Q: How does a small helical protein hold a surface that is oily in some places, negatively charged in others, and edged by a glycine-rich loop with few side chains to grip? The target is an iron-sulfur cluster biosynthesis family protein from Virgibacillus, possibly one domain of it, and the binder is a 76-residue minibinder.
Target sequence: MKLAITESALERLQAVGANRYANLLLWYDIEGCGCGVNGVNRILFTNDMKDTYKKVDNNSDFCVWVPEQQMIFFAEEMTLERRGGLLRLKSASEMLNAFISPQSLLDFPEQIKS
Starting binder: SAVEAMFVRMIRAANKTELGKVMMEVADPREKRLSPEEKLRLARLMLEHIEEQGFPAKHRKAAEKLRKIWEEKAAQ

Folding the sequences together gives this model.
Amino acid sequence: MKLAITESALERLQAVGANRYANLLLWYDIEGCGCGVNGVNRILFTNDMKDTYKKVDNNSDFCVWVPEQQMIFFAEEMTLERRGGLLRLKSASEMLNAFISPQSLLDFPEQIKS
Amino acid sequence: SAVEAMFVRMIRAANKTELGKVMMEVADPREKRLSPEEKLRLARLMLEHIEEQGFPAKHRKAAEKLRKIWEEKAAQ
Repeated sequence: MKLAITESALERLQAVGANRYANLLLWYDIEGCGCGVNGVNRILFTNDMKDTYKKVDNNSDFCVWVPEQQMIFFAEEMTLERRGGLLRLKSASEMLNAFISPQSLLDFPEQIKS
Repeated sequence: SAVEAMFVRMIRAANKTELGKVMMEVADPREKRLSPEEKLRLARLMLEHIEEQGFPAKHRKAAEKLRKIWEEKAAQ
């Protein structure tokens, strides 16, 4: 599994979390507050590591991870790019998340703790 | 097994959110109550359920990857 991070996306990641976090977690968030019918592909800064996290190859100094049980909701090759004030996660065949706010990178779901 | 039968019932009754949760359980390497062959059968049932219910392409793509994982492991 591979994540290509564009230069503009990397600048945004560094602005949000470079001094506090070395790790990014790809997370499929299925626990909506009654809002979502489908899960949401997210990217999170984290200091908490679990044995089920698998390394994702990438072109940055960040370590990127994904829970092994969630890999099926991501693609083998993905791109993270910047679009205006938002980040965008996509693969060759689909847009995984078109609207990733910088604030959401620091919004830790309770499901990670279980 | 009894565990597989429980999962079969959960899959057949699942909405989109519930099915995603069951997919993560079957994909979890720490789930040891199911054999690779049982997990493969469950992945195939998920694909049938997705087709019958008309769930989004994201569900089908995930279930296809799950089937491929357990096809490979069951062949070992």

A: It has to match each patch in kind. The target's oily part is Ile30, Ile72 and Phe73, its acids include Glu31, Glu68 and Glu94, and its loop runs from Cys33 to Gly39. The starting binder lays helices 2 and 4 across this site. Its Met23, Met24 and Ala62 cover oily surface, while its Lys21 and Lys61 pair with Glu31 and Glu94. Everything here, structures and outcomes alike, is computed from modelled interfaces; no experiment has tested it.

Q: I'm thinking about M24I for the binder. Met24, in helix 2, lies against the target's Ile30, Gln70 and Phe73. Worth it?

A: Probably, yes. A plain gain in binding is predicted, so M24I is carried forward into the parent. Ile24 keeps Gln70 and Phe73, gives up Ile30 and picks up Gln69. Nearby, the binder's Lys16 now meets Gly36 and its Asp28 meets Gln69, though Thr17 loses Ile30. A likely reason is that the stiffer, still oily isoleucine suits the surface around Phe73.

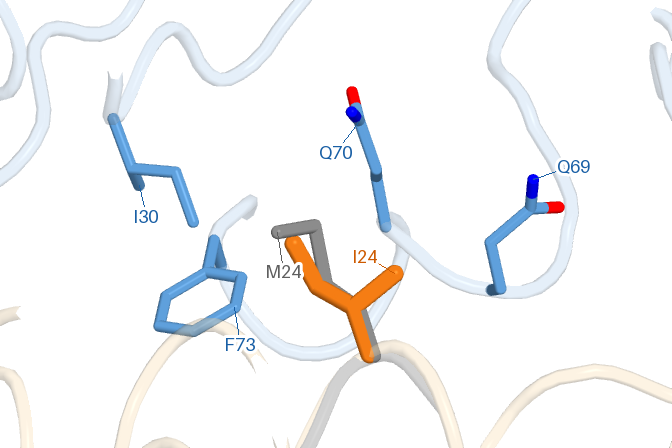
Close-up of M24I, with the old side chain gray, the new one orange, and the target's Ile30, Gln69, Gln70 and Phe73 blue. In every panel, a dashed line is a polar contact in that particular model; the discussion ignores those that don't recur across predictions.

Q: Can you tell me whether L66Y improves or worsens binding to the target? Leu66 is in helix 4 and makes only slight contact with the target's Ile72.

A: It worsens it, by a large margin in the predictions, and the parent stays as it was. The model no longer settles on a reliable placement for the binder, so there are no new contacts to interpret. Tyrosine is bulkier than leucine and carries a polar hydroxyl, which may be hard to fit at this edge of the interface.

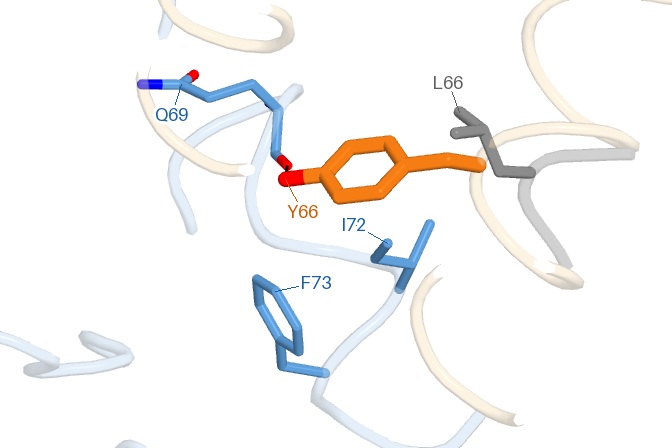
Close-up of L66Y beside the target's Gln69, Ile72 and Phe73.

Q: For binding to the target, is the P29L variant an upgrade or a downgrade? Pro29 sits in the loop after helix 2, against the target's Glu68.

A: A downgrade, and a large one as predicted; the parent is unchanged. Again the variant has no trustworthy docked arrangement. Leucine is oily enough, but it lacks proline's rigid ring, so the loop may lose a shape it needs.

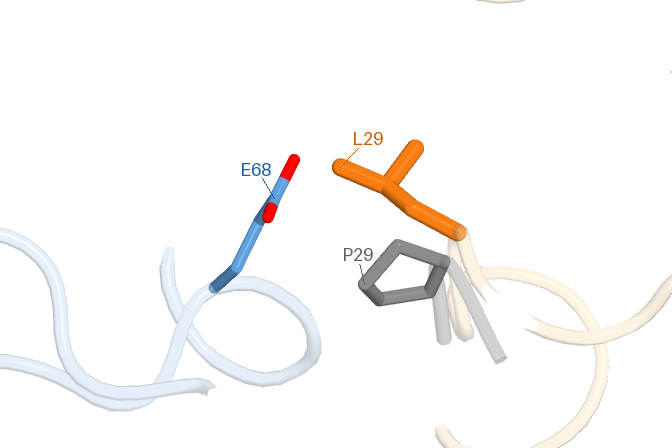
Close-up of P29L, laid onto the earlier design's pose, beside the target's Glu68.

Q: I'm thinking about D28N for the binder. Asp28 is next door in the same loop and rests on the target's Gln69. Worth it?

A: Probably not; binding is predicted to fall sharply, and the edit is dropped. Asn28 only grazes Gln69. The binder's Lys16 loses Gly36, and its Thr17 loses a hydrogen bond to the backbone of Val37. There are gains too: Arg30 forms a salt bridge with the target's Asp51, and His59 reaches Asn38. Asparagine is about the same size as aspartate but uncharged, so the negative charge seems to matter, though the contacts don't show why.

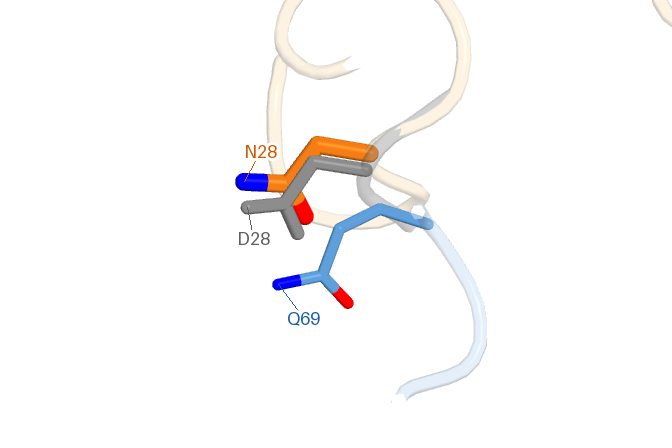
Close-up of D28N beside the target's Gln69.

Q: Can you tell me whether T17K + G20L improves or worsens binding to the target? Both positions are in helix 2. Thr17 hydrogen-bonds to the backbone of the target's Val37, and Gly20, with no side chain, just brushes Ile30 and Phe73.

A: It improves it, plainly, in the predictions, and both edits join the parent. Lys17 now covers Ile30 and forms a salt bridge with Glu31, while Leu20 fills in against Ile30, Asn38 and Phe73. In exchange, the binder's Lys16 loses Gly36 and its Lys58 loses Tyr28. A positive charge near an acid and an oily side chain near oily residues both make sense, but the two edits arrive together, so neither can claim the gain.

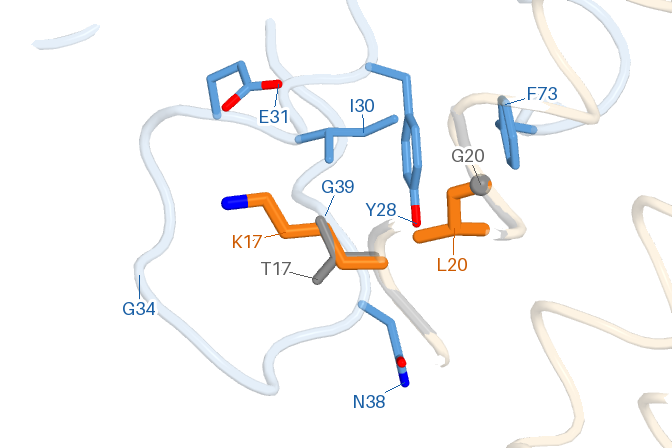
Close-up of T17K and G20L beside the target's Tyr28, Ile30, Glu31, Gly34, Asn38, Gly39 and Phe73.

Q: For binding to the target, is the K16G variant an upgrade or a downgrade? Lys16 is near the start of helix 2 and, in the current parent, has no lasting contact with the target.

A: Neither; a sideways move by prediction, so the parent keeps Lys16. Gly16 grazes the target's Val37, and the binder's Pro56 and His59 both close in on that valine. Meanwhile Lys17 loses its salt bridge with Glu31. Glycine removes the lysine's bulk and charge but offers almost nothing of its own to the target.

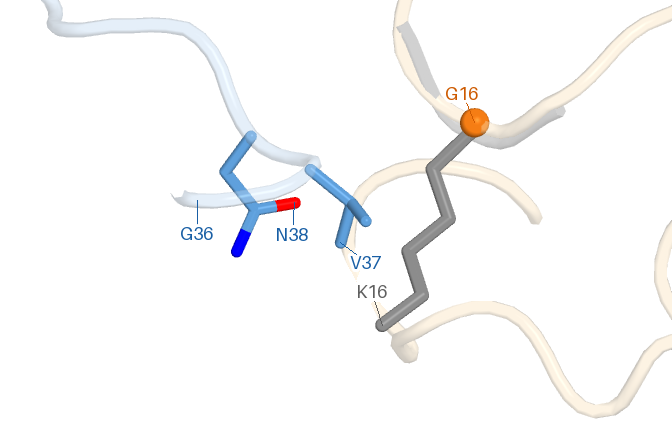
Close-up of K16G beside the target's Gly36, Val37 and Asn38.

Q: I'm thinking about K16P for the binder. It's the same position, with the same lysine making no steady contact. Worth it?

A: Probably, yes. A plain gain in binding is predicted, and K16P enters the parent. Pro16 rests on the target's Val37, although Lys17 again loses its salt bridge with Glu31. Since glycine brings no gain here, removing the lysine is evidently not enough; the compact, nonpolar surface that proline offers Val37 is the likelier reason.

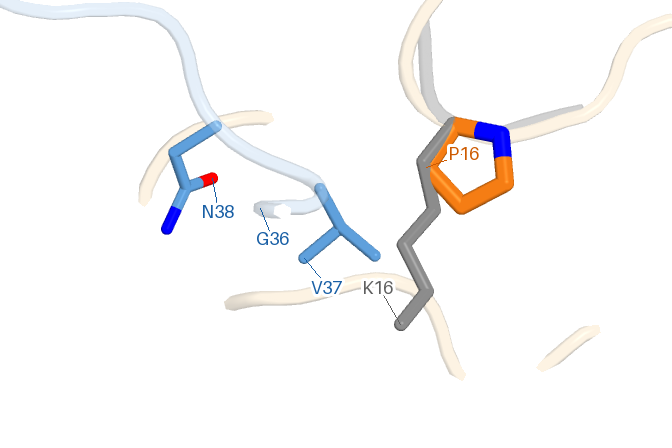
Close-up of K16P beside the target's Gly36, Val37 and Asn38.

Q: Can you tell me whether A27T improves or worsens binding to the target? Ala27 is near the end of helix 2, against the target's Gln69.

A: It worsens it, with a large predicted loss, so alanine stays. Oddly, Thr27 keeps Gln69 and adds a hydrogen bond to that residue's backbone. Ile24's backbone also bonds to Gln69, and Lys65 bonds to the backbone of Ile72. But Pro29 shifts from Glu68 to Gln69, and Arg30 loses Thr52. The contact changes don't account for so large a fall; the added bulk and polarity may simply suit this spot poorly.

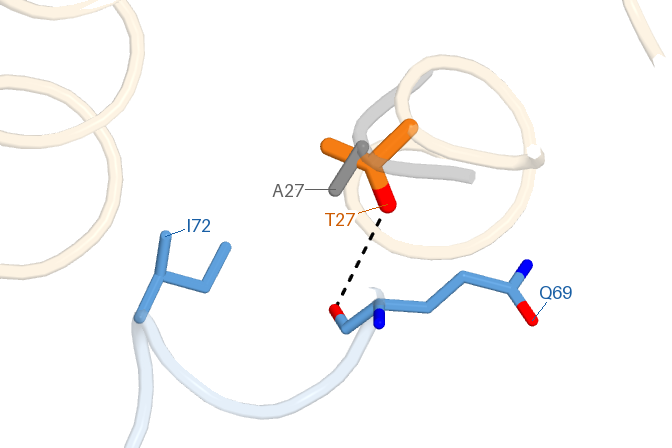
Close-up of A27T beside the target's Gln69 and Ile72.

Q: For binding to the target, is the V3A + E51D variant an upgrade or a downgrade? Val3 is in helix 1 and Glu51 in helix 3, and neither has a lasting contact with the target.

A: Neither; the predictions put it level with the parent, which stays. Ala3 and Asp51 don't reach the target either. The binder's His59 loses its hydrogen bond to Asn38, yet the ranking hardly moves. Both edits are modest trims away from the interface.

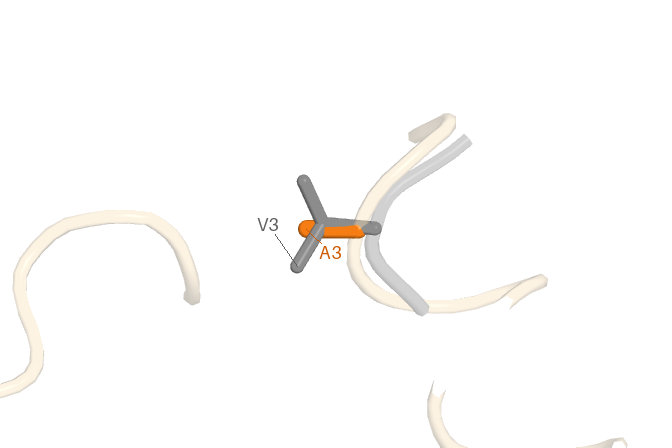
Close-up of V3A, with no target residue near enough to be drawn.

Q: I'm thinking about M10R for the binder. Met10 is in helix 1, away from the target. Worth it?

A: Not for binding; no change is expected, and the parent stands. Arg10 finds no steady partner on the target. Two contacts elsewhere disappear, Asp28 with Gln69 and His59 with Asn38, without a clear cost. A new positive charge probably does little when it has no partner across the interface.

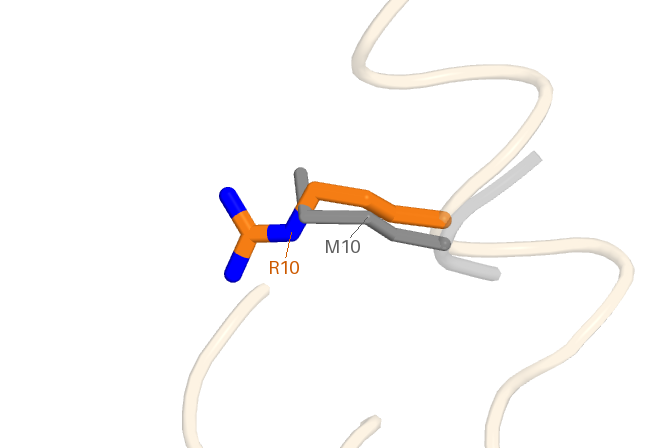
Close-up of M10R, with no target residue near enough to be drawn.

Q: Can you tell me whether H59N improves or worsens binding to the target? His59, in helix 4, hydrogen-bonds to the target's Asn38.

A: It worsens it, plainly though not drastically, in the predictions, so histidine stays. Asn59 hardly reaches Asn38, and the binder's Leu20 loses Ile30. Asparagine is polar but smaller, which may leave a gap. The lost hydrogen bond can't be the whole story, because V3A + E51D and M10R lose it too and stay level.

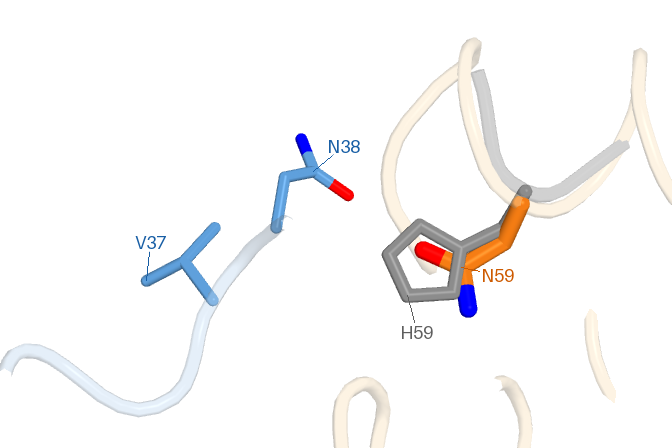
Close-up of H59N beside the target's Val37 and Asn38.

Q: For binding to the target, is the I11V variant an upgrade or a downgrade? Ile11 is in helix 1 and doesn't contact the target.

A: Neither; a sideways move is predicted, and the parent is kept. Val11 doesn't contact the target either. Isoleucine and valine are both oily and differ little in size, so a small effect is unsurprising.

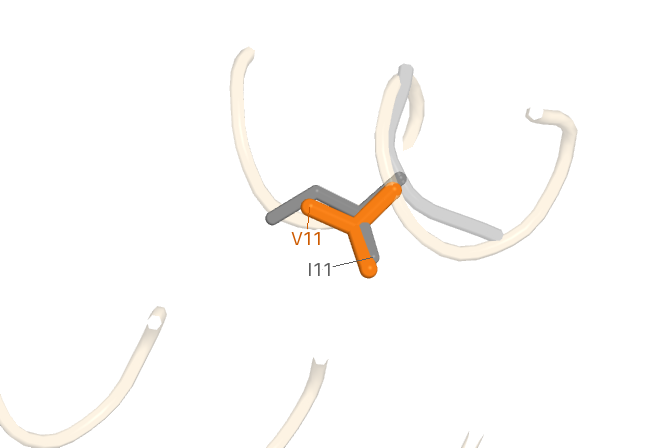
Close-up of I11V, with no target residue near enough to be drawn.

Q: I'm thinking about A2P + V8T for the binder. Both residues are in helix 1, and neither meets the target. Worth it?

A: Not for binding; no change is expected, and neither edit is kept. Pro2 and Thr8 make no steady contact with the target, which probably explains the flat result.

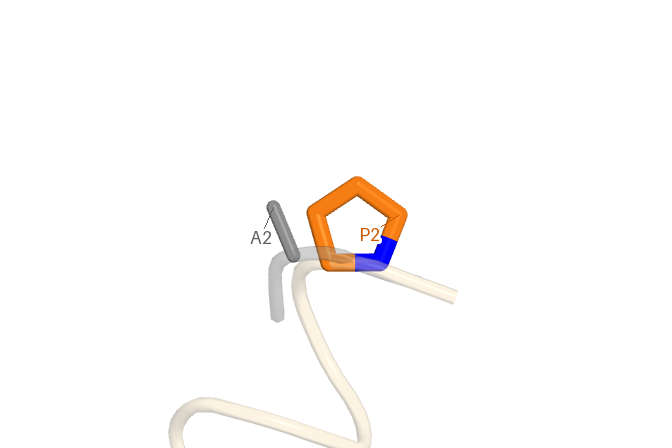
Close-up of A2P from the A2P + V8T design, with no target residue near enough to be drawn.

Q: Can you tell me whether A2P alone improves or worsens binding to the target? Ala2 is still out of reach of the target.

A: Neither; it looks neutral in the predictions, and the parent stays. Pro2 remains out of reach as well. So the flat result of the pair doesn't appear to hide a strong effect of A2P offset by V8T.

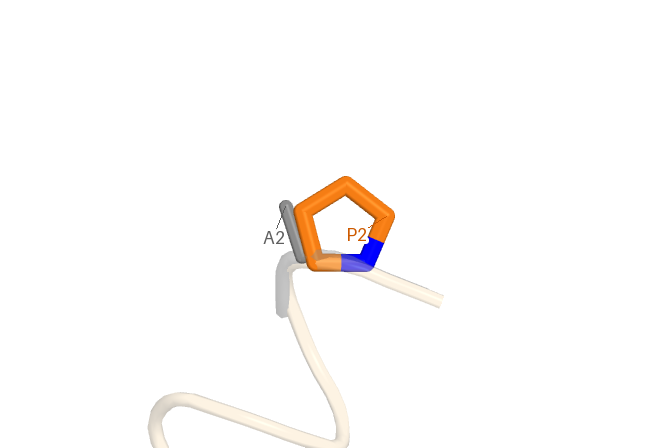
Close-up of A2P alone, with no target residue near enough to be drawn.

Q: For binding to the target, is the R44F variant an upgrade or a downgrade? Arg44 is in helix 3, with no contact with the target.

A: Neither; it is predicted to sit level with the parent, which is retained. Phe44 doesn't meet the target, so its aromatic ring has nothing there to work on. His59 loses its bond to Asn38 once more, again without a visible penalty.

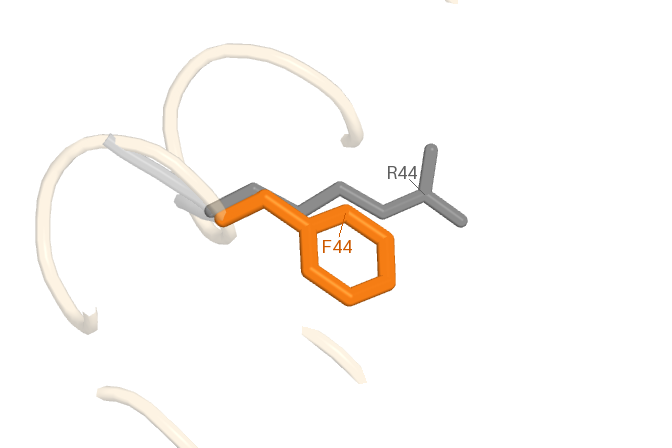
Close-up of R44F, with no target residue near enough to be drawn.

Q: I'm thinking about E64L for the binder. Glu64 is in helix 4, which does touch the target, but this residue makes no steady contact. Worth it?

A: Not for binding; no change is expected, and the parent keeps its glutamate. Leu64 makes no steady contact either. Being on an interface helix isn't enough: an oily side chain likely needs target surface within reach to help.

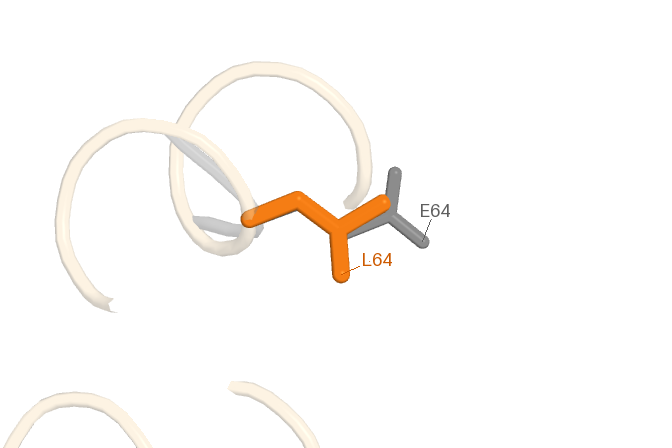
Close-up of E64L, with no target residue near enough to be drawn.

Q: Can you tell me whether A27H + A62V improves or worsens binding to the target? Ala27 lies on the target's Gln69, and Ala62, in helix 4, covers Ile72 and Phe73.

A: It worsens it, plainly, in the predictions, and both alanines stay. His27 touches Gln69 and Ile72, and Val62 keeps both of its partners. Ile24 gains Gln70, Pro29 gains Thr52, and Lys58 forms a salt bridge with Glu94, while His59 loses Asn38. More contacts don't bring a better ranking here. Extra bulk at two small positions may be the trouble, but the pair can't show which edit matters.

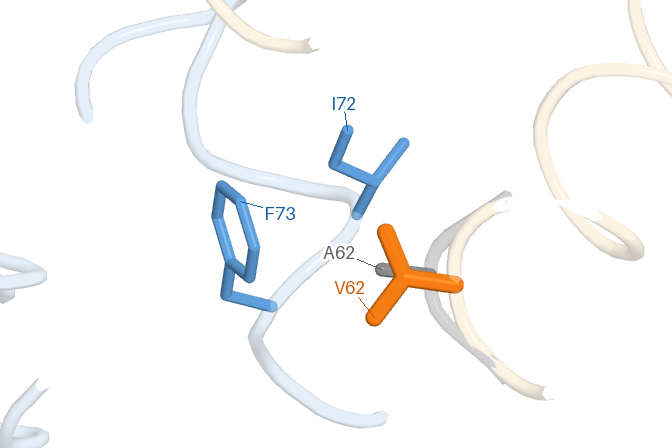
Close-up of A62V from the A27H + A62V design, beside the target's Ile72 and Phe73.

Q: For binding to the target, is the A2P + M10R variant an upgrade or a downgrade? Both positions are in helix 1, away from the target.

A: Neither; a sideways move by prediction, with the parent unchanged. Pro2 and Arg10 make no steady contact with the target, and each edit is also neutral by itself. Nothing suggests that they help each other.

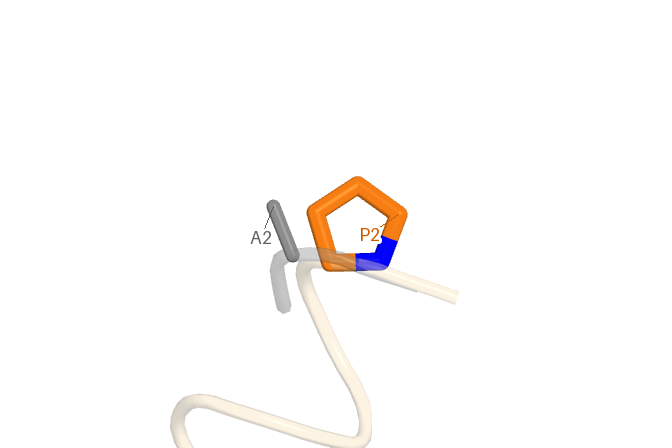
Close-up of A2P from the A2P + M10R design, with no target residue near enough to be drawn.

Q: I'm thinking about M23W for the binder. Met23, in helix 2, lies against the target's Phe73. Worth it?

A: Probably not; binding is predicted to fall by a large margin, so methionine stays. The model loses any dependable placement of the binder. Two aromatic rings might sound like a good match, but tryptophan is much bulkier and more rigid than methionine, and there may be no room for it.

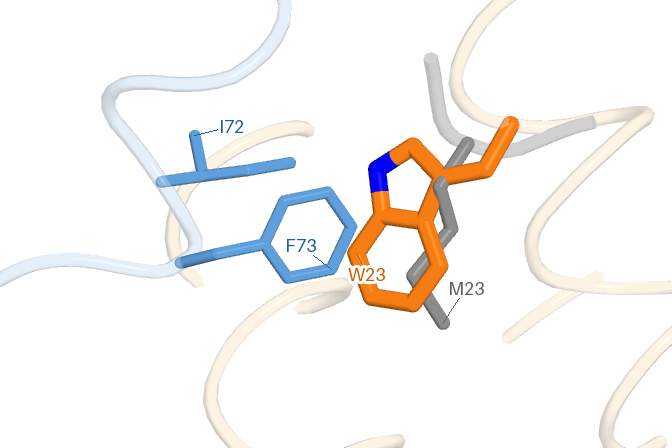
Close-up of M23W beside the target's Ile72 and Phe73.

Q: Which design stands as the best, then?

A: The parent that carries M24I, T17K + G20L and K16P. It is predicted to be far better than the starting binder, with a confidently modelled interface.
Best design: SAVEAMFVRMIRAANPKELLKVMIEVADPREKRLSPEEKLRLARLMLEHIEEQGFPAKHRKAAEKLRKIWEEKAAQ

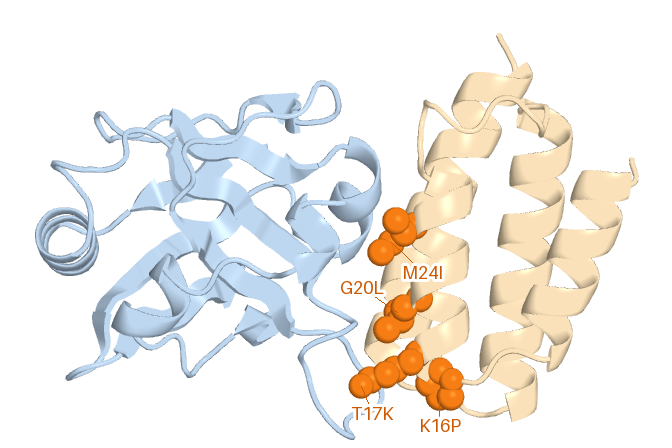
The whole final complex, with the target pale blue, the binder pale orange, and the side chains that differ from the start shown as orange spheres.

Q: What does this target want from a binder?

A: The predictions favor an oily strip on helix 2, flanked by positive charge. In the final model, Leu20 reaches the target's Tyr28, Ile30, Asn38 and Phe73, Met23 and Ile24 cover Phe73, and Pro16 rests on Val37. Position 16 seems to want a small nonpolar surface, since proline gains where glycine doesn't. Position 23 favors flexible methionine over tryptophan.

For charge, Lys21 pairs with Glu31 and Lys61 with Glu94, though neither lysine is tested by an edit. Lys17 bonds to the backbone of Gly34 and Gly36 in the final model, so it can still grip the glycine-rich loop without its salt bridge to Glu31. Its share of the gain can't be separated from Leu20's.

The predictions also favor leaving the tight places alone. Keep Asp28 and Pro29 in the loop, Leu66 at the edge, and His59 opposite Asn38. Keep position 27 small: threonine does badly there, and histidine does too, though only alongside A62V, which leaves position 62 uncertain. Avoid adding bulk just to collect contacts, because A27T and A27H + A62V both gain some and still fall. Finally, the edits tried at positions 2, 3, 8, 10, 11, 44, 51 and 64, all without steady contact with the target, leave predicted binding about level, so they offer little leverage on this interface.